Engineer: The target is a UspA domain-containing protein from Halobacteria: MHILLGVGGSQLSYHALDETIARAQETDDDLTIAIFDNEEADTDAEAVRERVESTLSETNFEASIRTIGGESPGSELVDIAESEGFDRIVLGGGERSTLGKIQLGSVVEFVLLNAQTPVTLIR

The starting design is a 68-residue minibinder: GVFRFRLKNGTEIEIIDDDISPEYTSRIVTDEDGNPRFVIDFPAAADPSEIITFFIDADDNAEVTVLN

Predicted complex (target, then binder):
């Protein structure tokens, strides 16, 4: 399969990165990592890229890395997945509040509601 | 645990979360703007009195099929 993984820099996005690499190593899937600026995460795209590159190096896993620069990361992820023929979009997200409610975030919600490509959410 | 479902528009969604129980309840709720949302509630695996809730906009996707 060809996997499109979005990484916005939250701890849950880094968890999704680790899990997606582990699964792709087992299944021999191709992985493309799309880095985006997510204001809900307290980091910037350059720091996210450095973390992603470090993780790929540590796991000895080869993946394509690209940066999404638009103001609508969710829309761009959906468009890339459809236009480039990805089999699945993967996102990390869903922080739990102290009341036990899951906050998906605007990028995740947009992708879930608008993608024709299957979507995996990793928490 | 892994939870799989399909939206009315045909989109397949998979949730991977070690903290959720395989048991669930679901319902349709109306948000502040009057839009329907599909809501899935899971008891937390570590504490069944704690509920983990997922919200999905159910506009054109008001019917959801669980694939588990």
């Amino acid at each position: 399969m060809h996997i499109l993984l979005g990484v916005g820099g939250s701890q849950l996005s880094y968890h999704a990165l680790d899990e997606t690499i582990a699964r792709a190593q087992e299944t021999d899937d191709d992985l493309t990592i799309a880095i985006f600026d997510n204001e809900e995460a307290d980091t910037d795209a350059e720091a996210v890229r450095e973390r992603v590159e470090s993780t790929l190096s540590e796991t000895n896993f080869e993946a394509s890395i690209r940066t999404i620069g638009g103001e609508s990361p969710g829309s761009e992820l959906v468009d890339i997945a459809e236009s480039e023929g990805f089999d699945r979009i993967v996102l990390g997200g869903g922080e739990r509040s102290t009341l036990g409610k899951i906050q998906l975030g605007s990028v995740v919600e947009f992708v879930l509601l608008n993608a024709q490509t299957p979507v995996t959410l990793i928490r | 645990g892994v939870f799989r479902f399909r939206l009315k528009n045909g989109t397949e969604i998979e949730i991977i979360d070690d903290d959720i129980s395989p048991e669930y309840t679901s319902r349709i709720v109306t948000d502040e703007d009057g839009n329907p949302r599909f809501v899935i509630d899971f008891p937390a695996a570590a504490d069944p009195s704690e509920i983990i809730t997922f919200f999905i906009d159910a506009d054109d996707n008001a019917e959801v099929t669980v694939l588990n």

How does it sit on the target?

Analyst: The prediction cannot place it with confidence. Every structure and binding outcome here is computed, not measured.

Engineer: With that as the baseline, take the binder mutations p.Glu12Lys + p.Asp19His + p.Ile52Met + p.Phe55Ile.

Analyst: Glu12 is in strand 2, Asp19 in a loop, and the others in strand 5, none with reliable contacts. The mutant scores below the baseline. It also lacks a settled pose, so contacts cannot explain the drop.

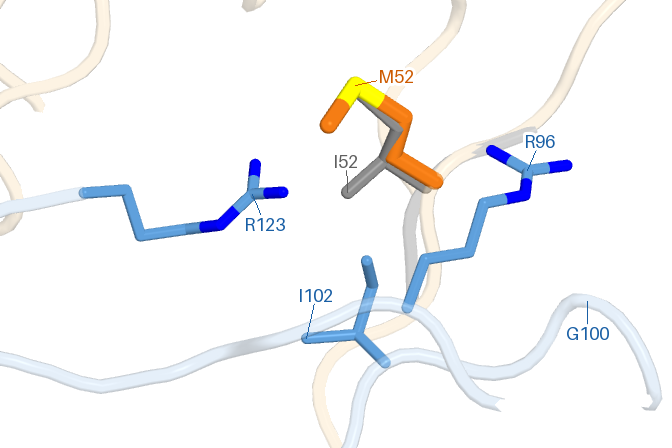
Close-up of p.Ile52Met, with the old side chain gray, the new one orange, and target Arg96, Gly100, Ile102 and Arg123 blue. Throughout, dashed lines are the polar contacts of just the one model drawn; only those that persist from model to model count as bonds in the text.

Engineer: What about p.Ile13Leu + p.Asp17Leu?

Analyst: Both lie in strand 2, with no known partners. Predicted binding is weaker. The placement remains uncertain, and so does the cause.

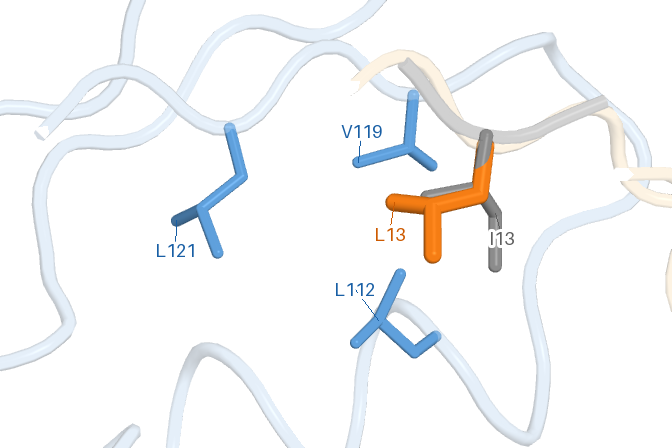
The p.Ile13Leu site with target Leu112, Val119 and Leu121.

Engineer: And p.Glu14Tyr + p.Asp17Tyr?

Analyst: Aromatic rings replace strand 2 acids whose contacts are undefined. This is predicted to be deleterious, again with no dependable pose to interpret.

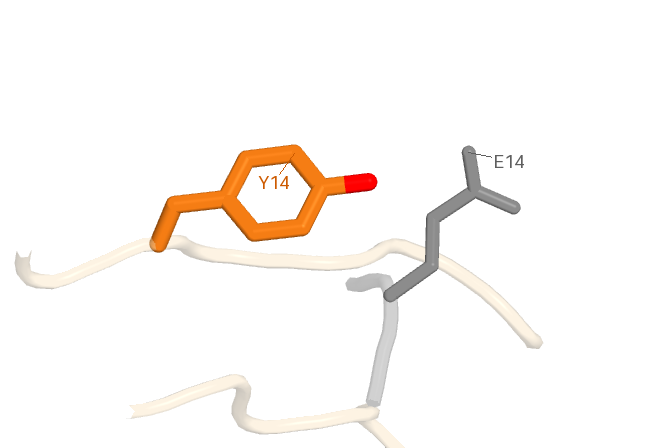
A view of p.Glu14Tyr, with the old binder laid onto the new pose and no target residue near enough to draw.

Engineer: What does p.Phe54Tyr do?

Analyst: It adds a hydroxyl to a strand 5 ring that has no assignable partner. Predicted binding is far stronger, and this becomes the baseline. The binder now has a defined pose, with Tyr54 against target Ile102 and Leu104, and strand 2 paired with the target backbone at Val119 and Leu121. Tyrosine may suit a partly exposed hydrophobic patch, though the contacts don't show why the hydroxyl matters so much.

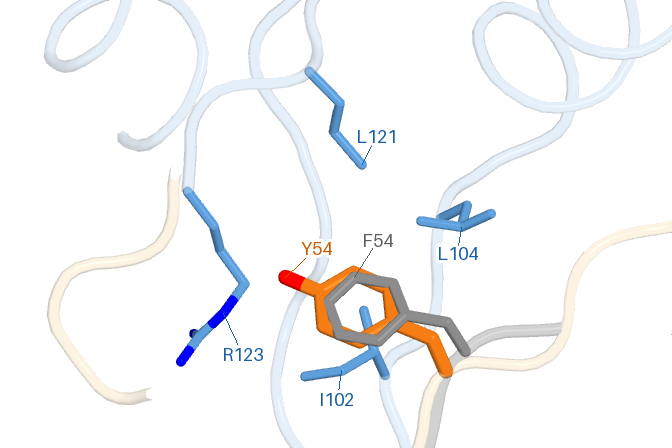
The p.Phe54Tyr site with target Ile102, Leu104, Leu121 and Arg123.

Engineer: How about p.Asp17Ser + p.Ile52Glu + p.Phe55Leu + p.Ala58Leu?

Analyst: Binder Asp17 forms a salt bridge with target Arg123, and Ile52 rests on target Arg96 and Ile102. Phe55 lies against target Lys101, while Ala58, in a loop, grazes target Leu113. The mutant comes out far behind in the prediction.

Ser17 trades the salt bridge for a hydrogen bond to that arginine's backbone, Leu55 only brushes target Leu104, and Leu58 stays marginal. Glu52 bridges to target Arg96 and Arg123, but binder Thr53 loses its backbone bond to target Gly100, and binder Ile16 leaves target Ile122. The losses plausibly outweigh the new charge pairs and some added packing elsewhere, though no single mutation can be blamed.

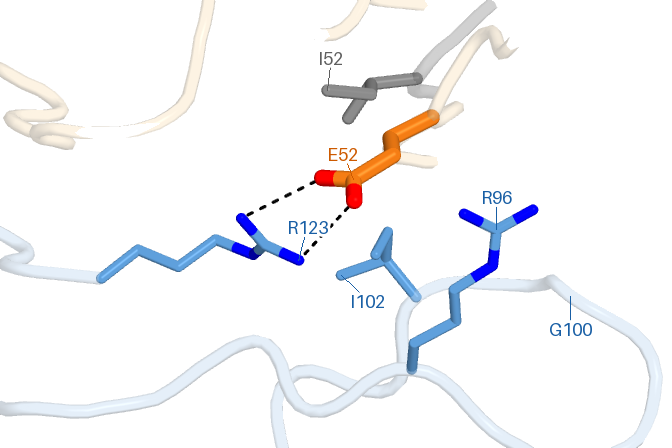
Target Arg96, Gly100, Ile102 and Arg123 around p.Ile52Glu.

Engineer: What happens with p.Asp19Glu + p.Ala58Leu?

Analyst: Both are loop positions: binder Asp19 pairs with target Arg123, and Ala58 just reaches target Leu113. The combination is predicted to be beneficial, and both mutations join the baseline. The new residues keep those same contacts, while binder Thr11 gains packing against target Gln116. Glutamate's longer reach may ease the salt bridge, but its effect cannot be separated from the leucine's.

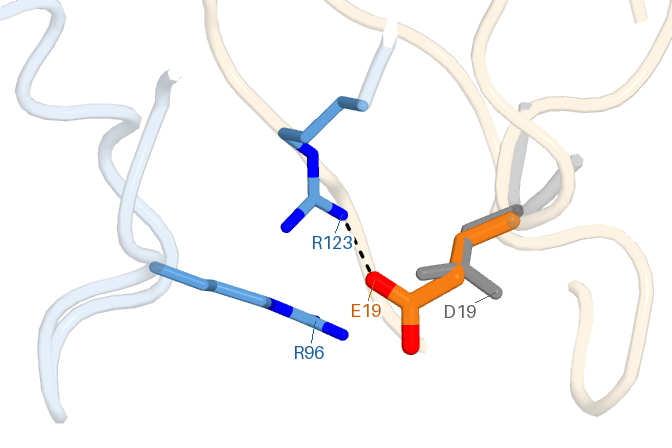
The p.Asp19Glu site with target Arg96 and Arg123.

Engineer: And p.Leu7Tyr?

Analyst: Leu7, in strand 1, makes only glancing contact with target Leu112. The change is predicted to be neutral, so the baseline stays. Tyr7 settles against that leucine and hydrogen-bonds to its backbone. Perhaps the cost of taking the hydroxyl out of water offsets the gain.

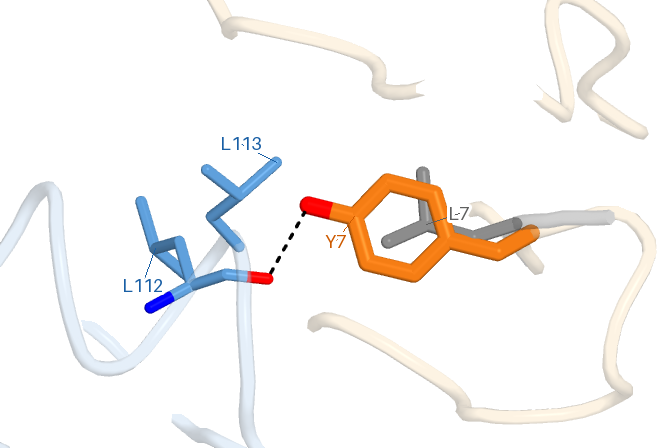
Target Leu112 and Leu113 beside p.Leu7Tyr.

Engineer: Consider p.Glu12Leu + p.Glu14Leu + p.Tyr54Asp + p.Phe55Trp.

Analyst: Binder Glu12 pairs through its backbone with target Val119. Glu14 does so with target Val119 and Leu121, and also hydrogen-bonds to target Thr120. Tyr54 and Phe55 cover target Lys101, Ile102 and Leu104. The mutant scores far below the baseline and loses its defined pose. Putting a short acid on the hydrophobic patch is a likely contributor, but the other mutations may share responsibility.

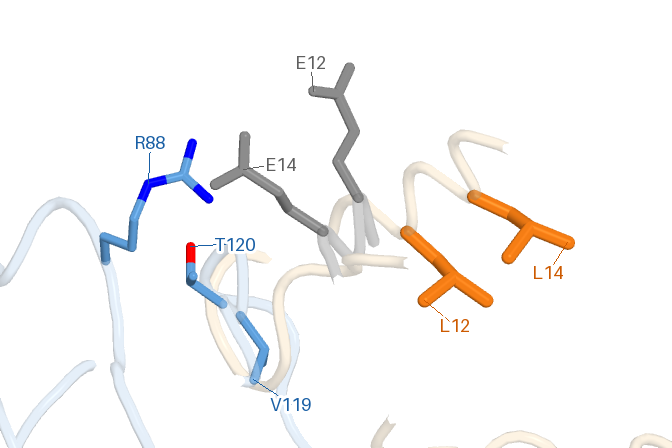
A view of p.Glu14Leu + p.Glu12Leu laid onto the earlier design's pose, with target Arg88, Val119 and Thr120.

Engineer: What about p.Leu58Phe alone?

Analyst: Leu58 skims target Leu113 from its loop. With phenylalanine, predicted binding is weaker. The ring makes the same faint contact, so the contacts leave this result unexplained.

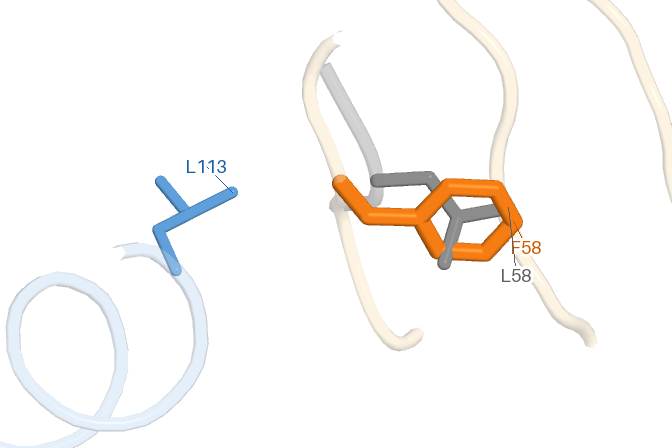
The p.Leu58Phe site with target Leu113.

Engineer: How does p.Glu12Ile + p.Tyr54Arg fare?

Analyst: Glu12 has its backbone bond to target Val119, and Tyr54 sits on target Ile102 and Leu104. The pair is predicted to be strongly deleterious. Ile12 keeps the bond, but Arg54 leaves target Leu104 and lies close to the positive charge of target Arg96.

The binder shifts. Its Phe55 gains backbone bonds to target Gly100 and Ile102, while its Glu19 and Glu50 lose their salt bridges to target Arg123 and Arg96, respectively. Charge repulsion and loss of the ring are the likeliest causes, although position 54 is not changed alone.

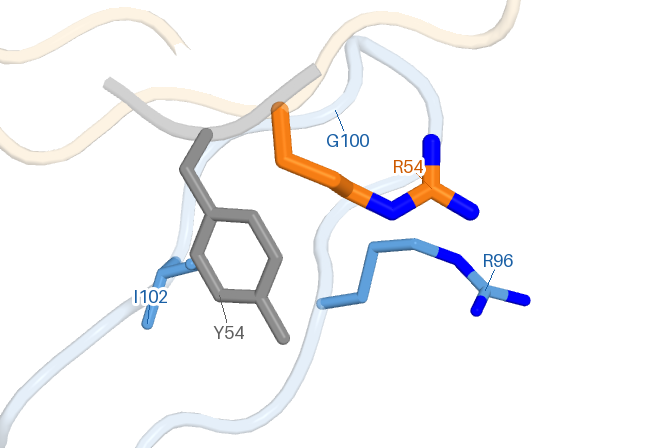
A view of p.Tyr54Arg with target Arg96, Gly100 and Ile102, the old binder laid onto the new pose.

Engineer: Take p.Leu7Tyr + p.Asp57Pro + p.Asp59Gly + p.Val64Ala.

Analyst: Leu7 brushes target Leu112. Asp57 in strand 5 and Asp59 in a loop both lean on target Leu113, with Asp57 near the like charge of target Glu109. Val64, in strand 6, has no consistent partner. This mutant comes out ahead in the prediction and becomes the baseline.

Pro57 fits against target Glu109, Leu112 and Leu113, and binder Arg37 gains a salt bridge to that glutamate. Tyr7 rests on target Leu112, Gly59 hardly reaches target Leu113, and Ala64 stays uninvolved. Replacing an acid with a nonpolar ring beside an acidic and hydrophobic surface probably helps. The tyrosine is neutral alone, and the other mutations are not separated.

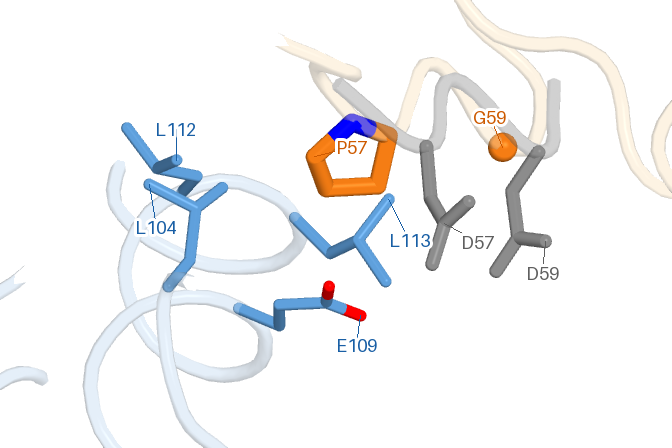
Target Leu104, Glu109, Leu112 and Leu113 around p.Asp57Pro + p.Asp59Gly.

Engineer: What of p.Thr11Trp + p.Ile16Phe?

Analyst: Both are in strand 2. Thr11 hydrogen-bonds to the backbone of target Ala115 and touches target Gln116. Ile16 nestles against target Arg23, Thr120 and Ile122, with backbone bonds to target Leu121 and Arg123. The mutant scores below the baseline. Trp11 spreads over target Asn114, Ala115 and Gln116 without the hydrogen bond, Phe16 keeps the same partners, and binder Glu14 gains a salt bridge to target Arg88. The lost bond or the added bulk could account for the decline.

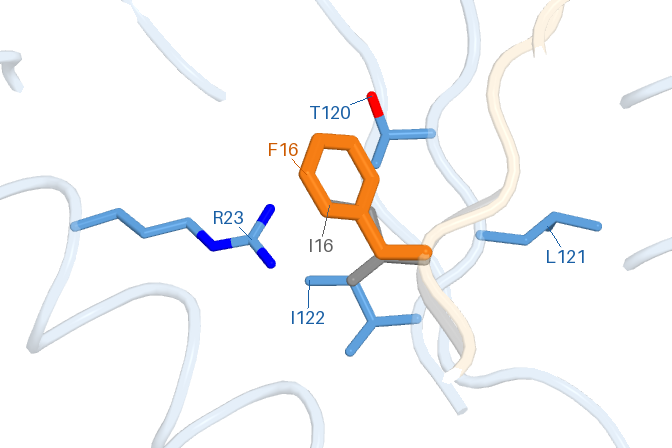
The p.Ile16Phe site with target Arg23, Thr120, Leu121 and Ile122.

Engineer: And p.Tyr7Leu + p.Thr11Trp + p.Glu14Gln + p.Ile52Glu?

Analyst: Tyr7 contacts target Leu112, Thr11 bonds to target Ala115, Glu14 engages target Val119 through Leu121, and Ile52 lies on target Arg96 and Ile102. Predicted binding is much weaker. Gln14 preserves its contacts, but Leu7 has no stable partner and Trp11 again lacks the hydrogen bond. Glu52 pairs with target Arg123 and leaves target Ile102, while binder Glu19 loses a salt bridge to target Arg96. Several losses probably add up, and the new acid may compete with existing ones for the arginines.

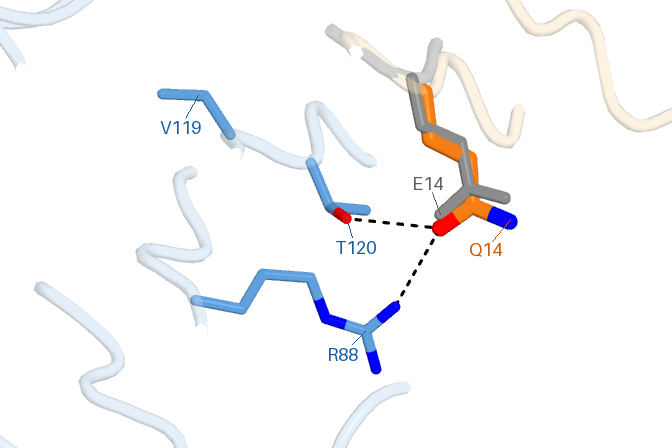
Target Arg88, Val119 and Thr120 beside p.Glu14Gln.

Engineer: What does p.Glu14His do?

Analyst: Besides its backbone pairing, Glu14 touches and hydrogen-bonds to target Thr120. The prediction puts this mutant about level with the baseline, which is retained. His14 keeps the pairing and packing but drops the bond to the threonine, suggesting that this bond is dispensable.

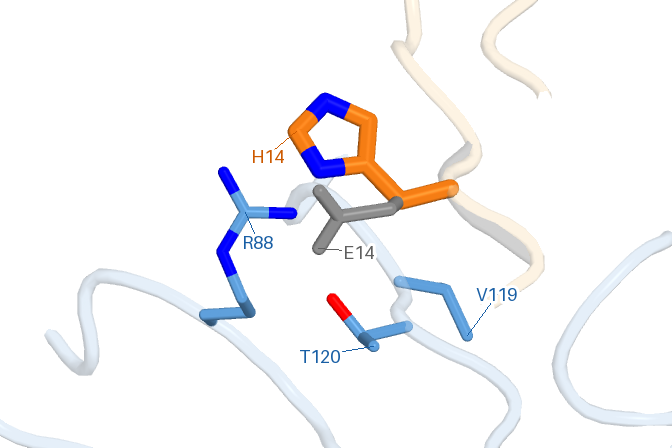
The p.Glu14His site with target Arg88, Val119 and Thr120.

Engineer: And p.Asp17Ala?

Analyst: Asp17 lies against target Arg123 in a salt bridge. Alanine is predicted to be deleterious. It scarcely reaches the arginine, which instead meets binder Tyr54. Among other adjustments, that tyrosine leaves target Leu104, and binder Glu19 loses target Arg96. Because this is a single mutation, it supports a role for the acid, perhaps in holding the arginine in place.

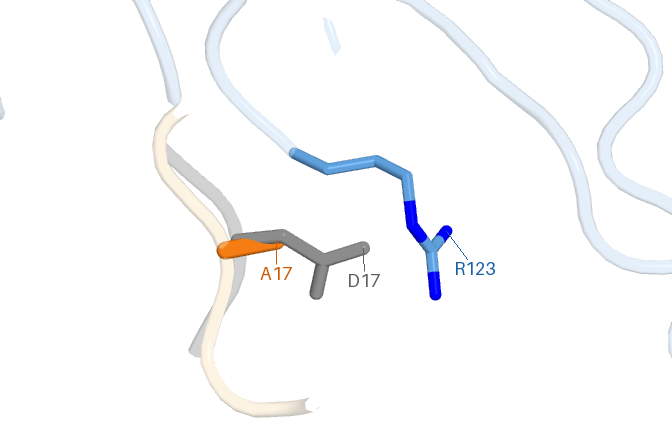
Target Arg123 beside p.Asp17Ala.

Engineer: How about p.Glu12Ala + p.Ile13Thr + p.Glu14Gln + p.Asp17Gly?

Analyst: All are in strand 2. Glu12 and Glu14 pair with the target strand, Ile13 sits against target Leu112 and Val119, and Asp17 holds target Arg123. The mutant falls far behind in the prediction and can no longer be placed reliably. Threonine offers less hydrophobic surface, and glycine removes the charge and tends to destabilize strands, so the set may undermine the pairing.

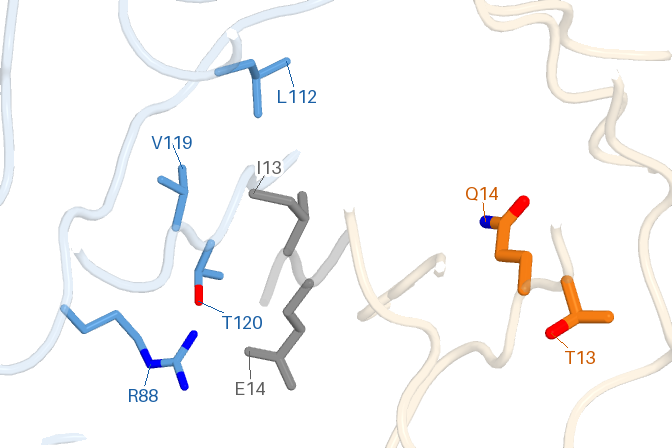
A view of p.Glu14Gln + p.Ile13Thr laid onto the earlier design's pose, with target Arg88, Leu112, Val119 and Thr120.

Engineer: Which design ranks highest overall?

Analyst: The one carrying p.Leu7Tyr + p.Asp19Glu + p.Phe54Tyr + p.Asp57Pro + p.Ala58Leu + p.Asp59Gly + p.Val64Ala. It has a confidently modelled interface and far stronger predicted binding than the start. Its sequence is: GVFRFRYKNGTEIEIIDDEISPEYTSRIVTDEDGNPRFVIDFPAAADPSEIITYFIPLGDNAEATVLN

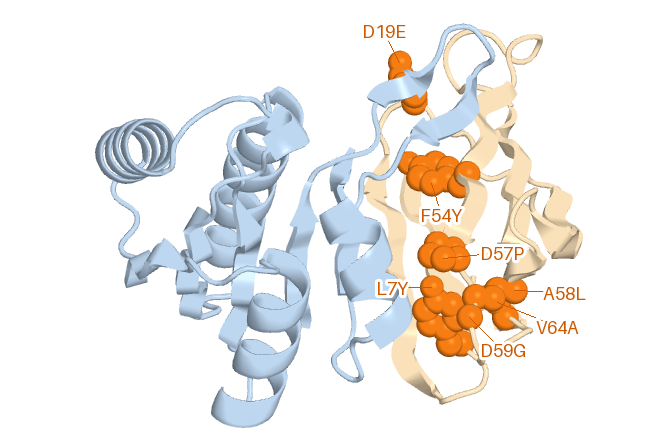
The whole final complex, with the target pale blue, the binder pale orange, and side chains that differ from the start as orange spheres.

Engineer: So what does this target want from a binder?

Analyst: The predictions favor backbone pairing, with binder strand 2 along target Val119 to Arg123, and binder Thr53 against target Gly100 and Ile102. Around that pairing, binder isoleucines 13, 16 and 52 supply hydrophobic packing, Phe55 covers target Lys101, and Thr11 adds a hydrogen bond, though these side chains are varied only in combinations. Binder position 14 accepts histidine as well as glutamate.

The clearest preference is for tyrosine at binder position 54, over target Ile102 and Leu104. Acids at binder positions 17, 19 and 50 complement target Arg123 and Arg96, with the firmest evidence for Asp17. Near target Glu109, Leu112 and Leu113, the favored design offers uncharged Pro57 and positive Arg37.

The predictions argue against removing the acid at binder position 17 or putting phenylalanine at 58. With less certainty, since other mutations accompany them, they also disfavor tryptophan at 11, glutamate at 52, and a charge of either sign at 54.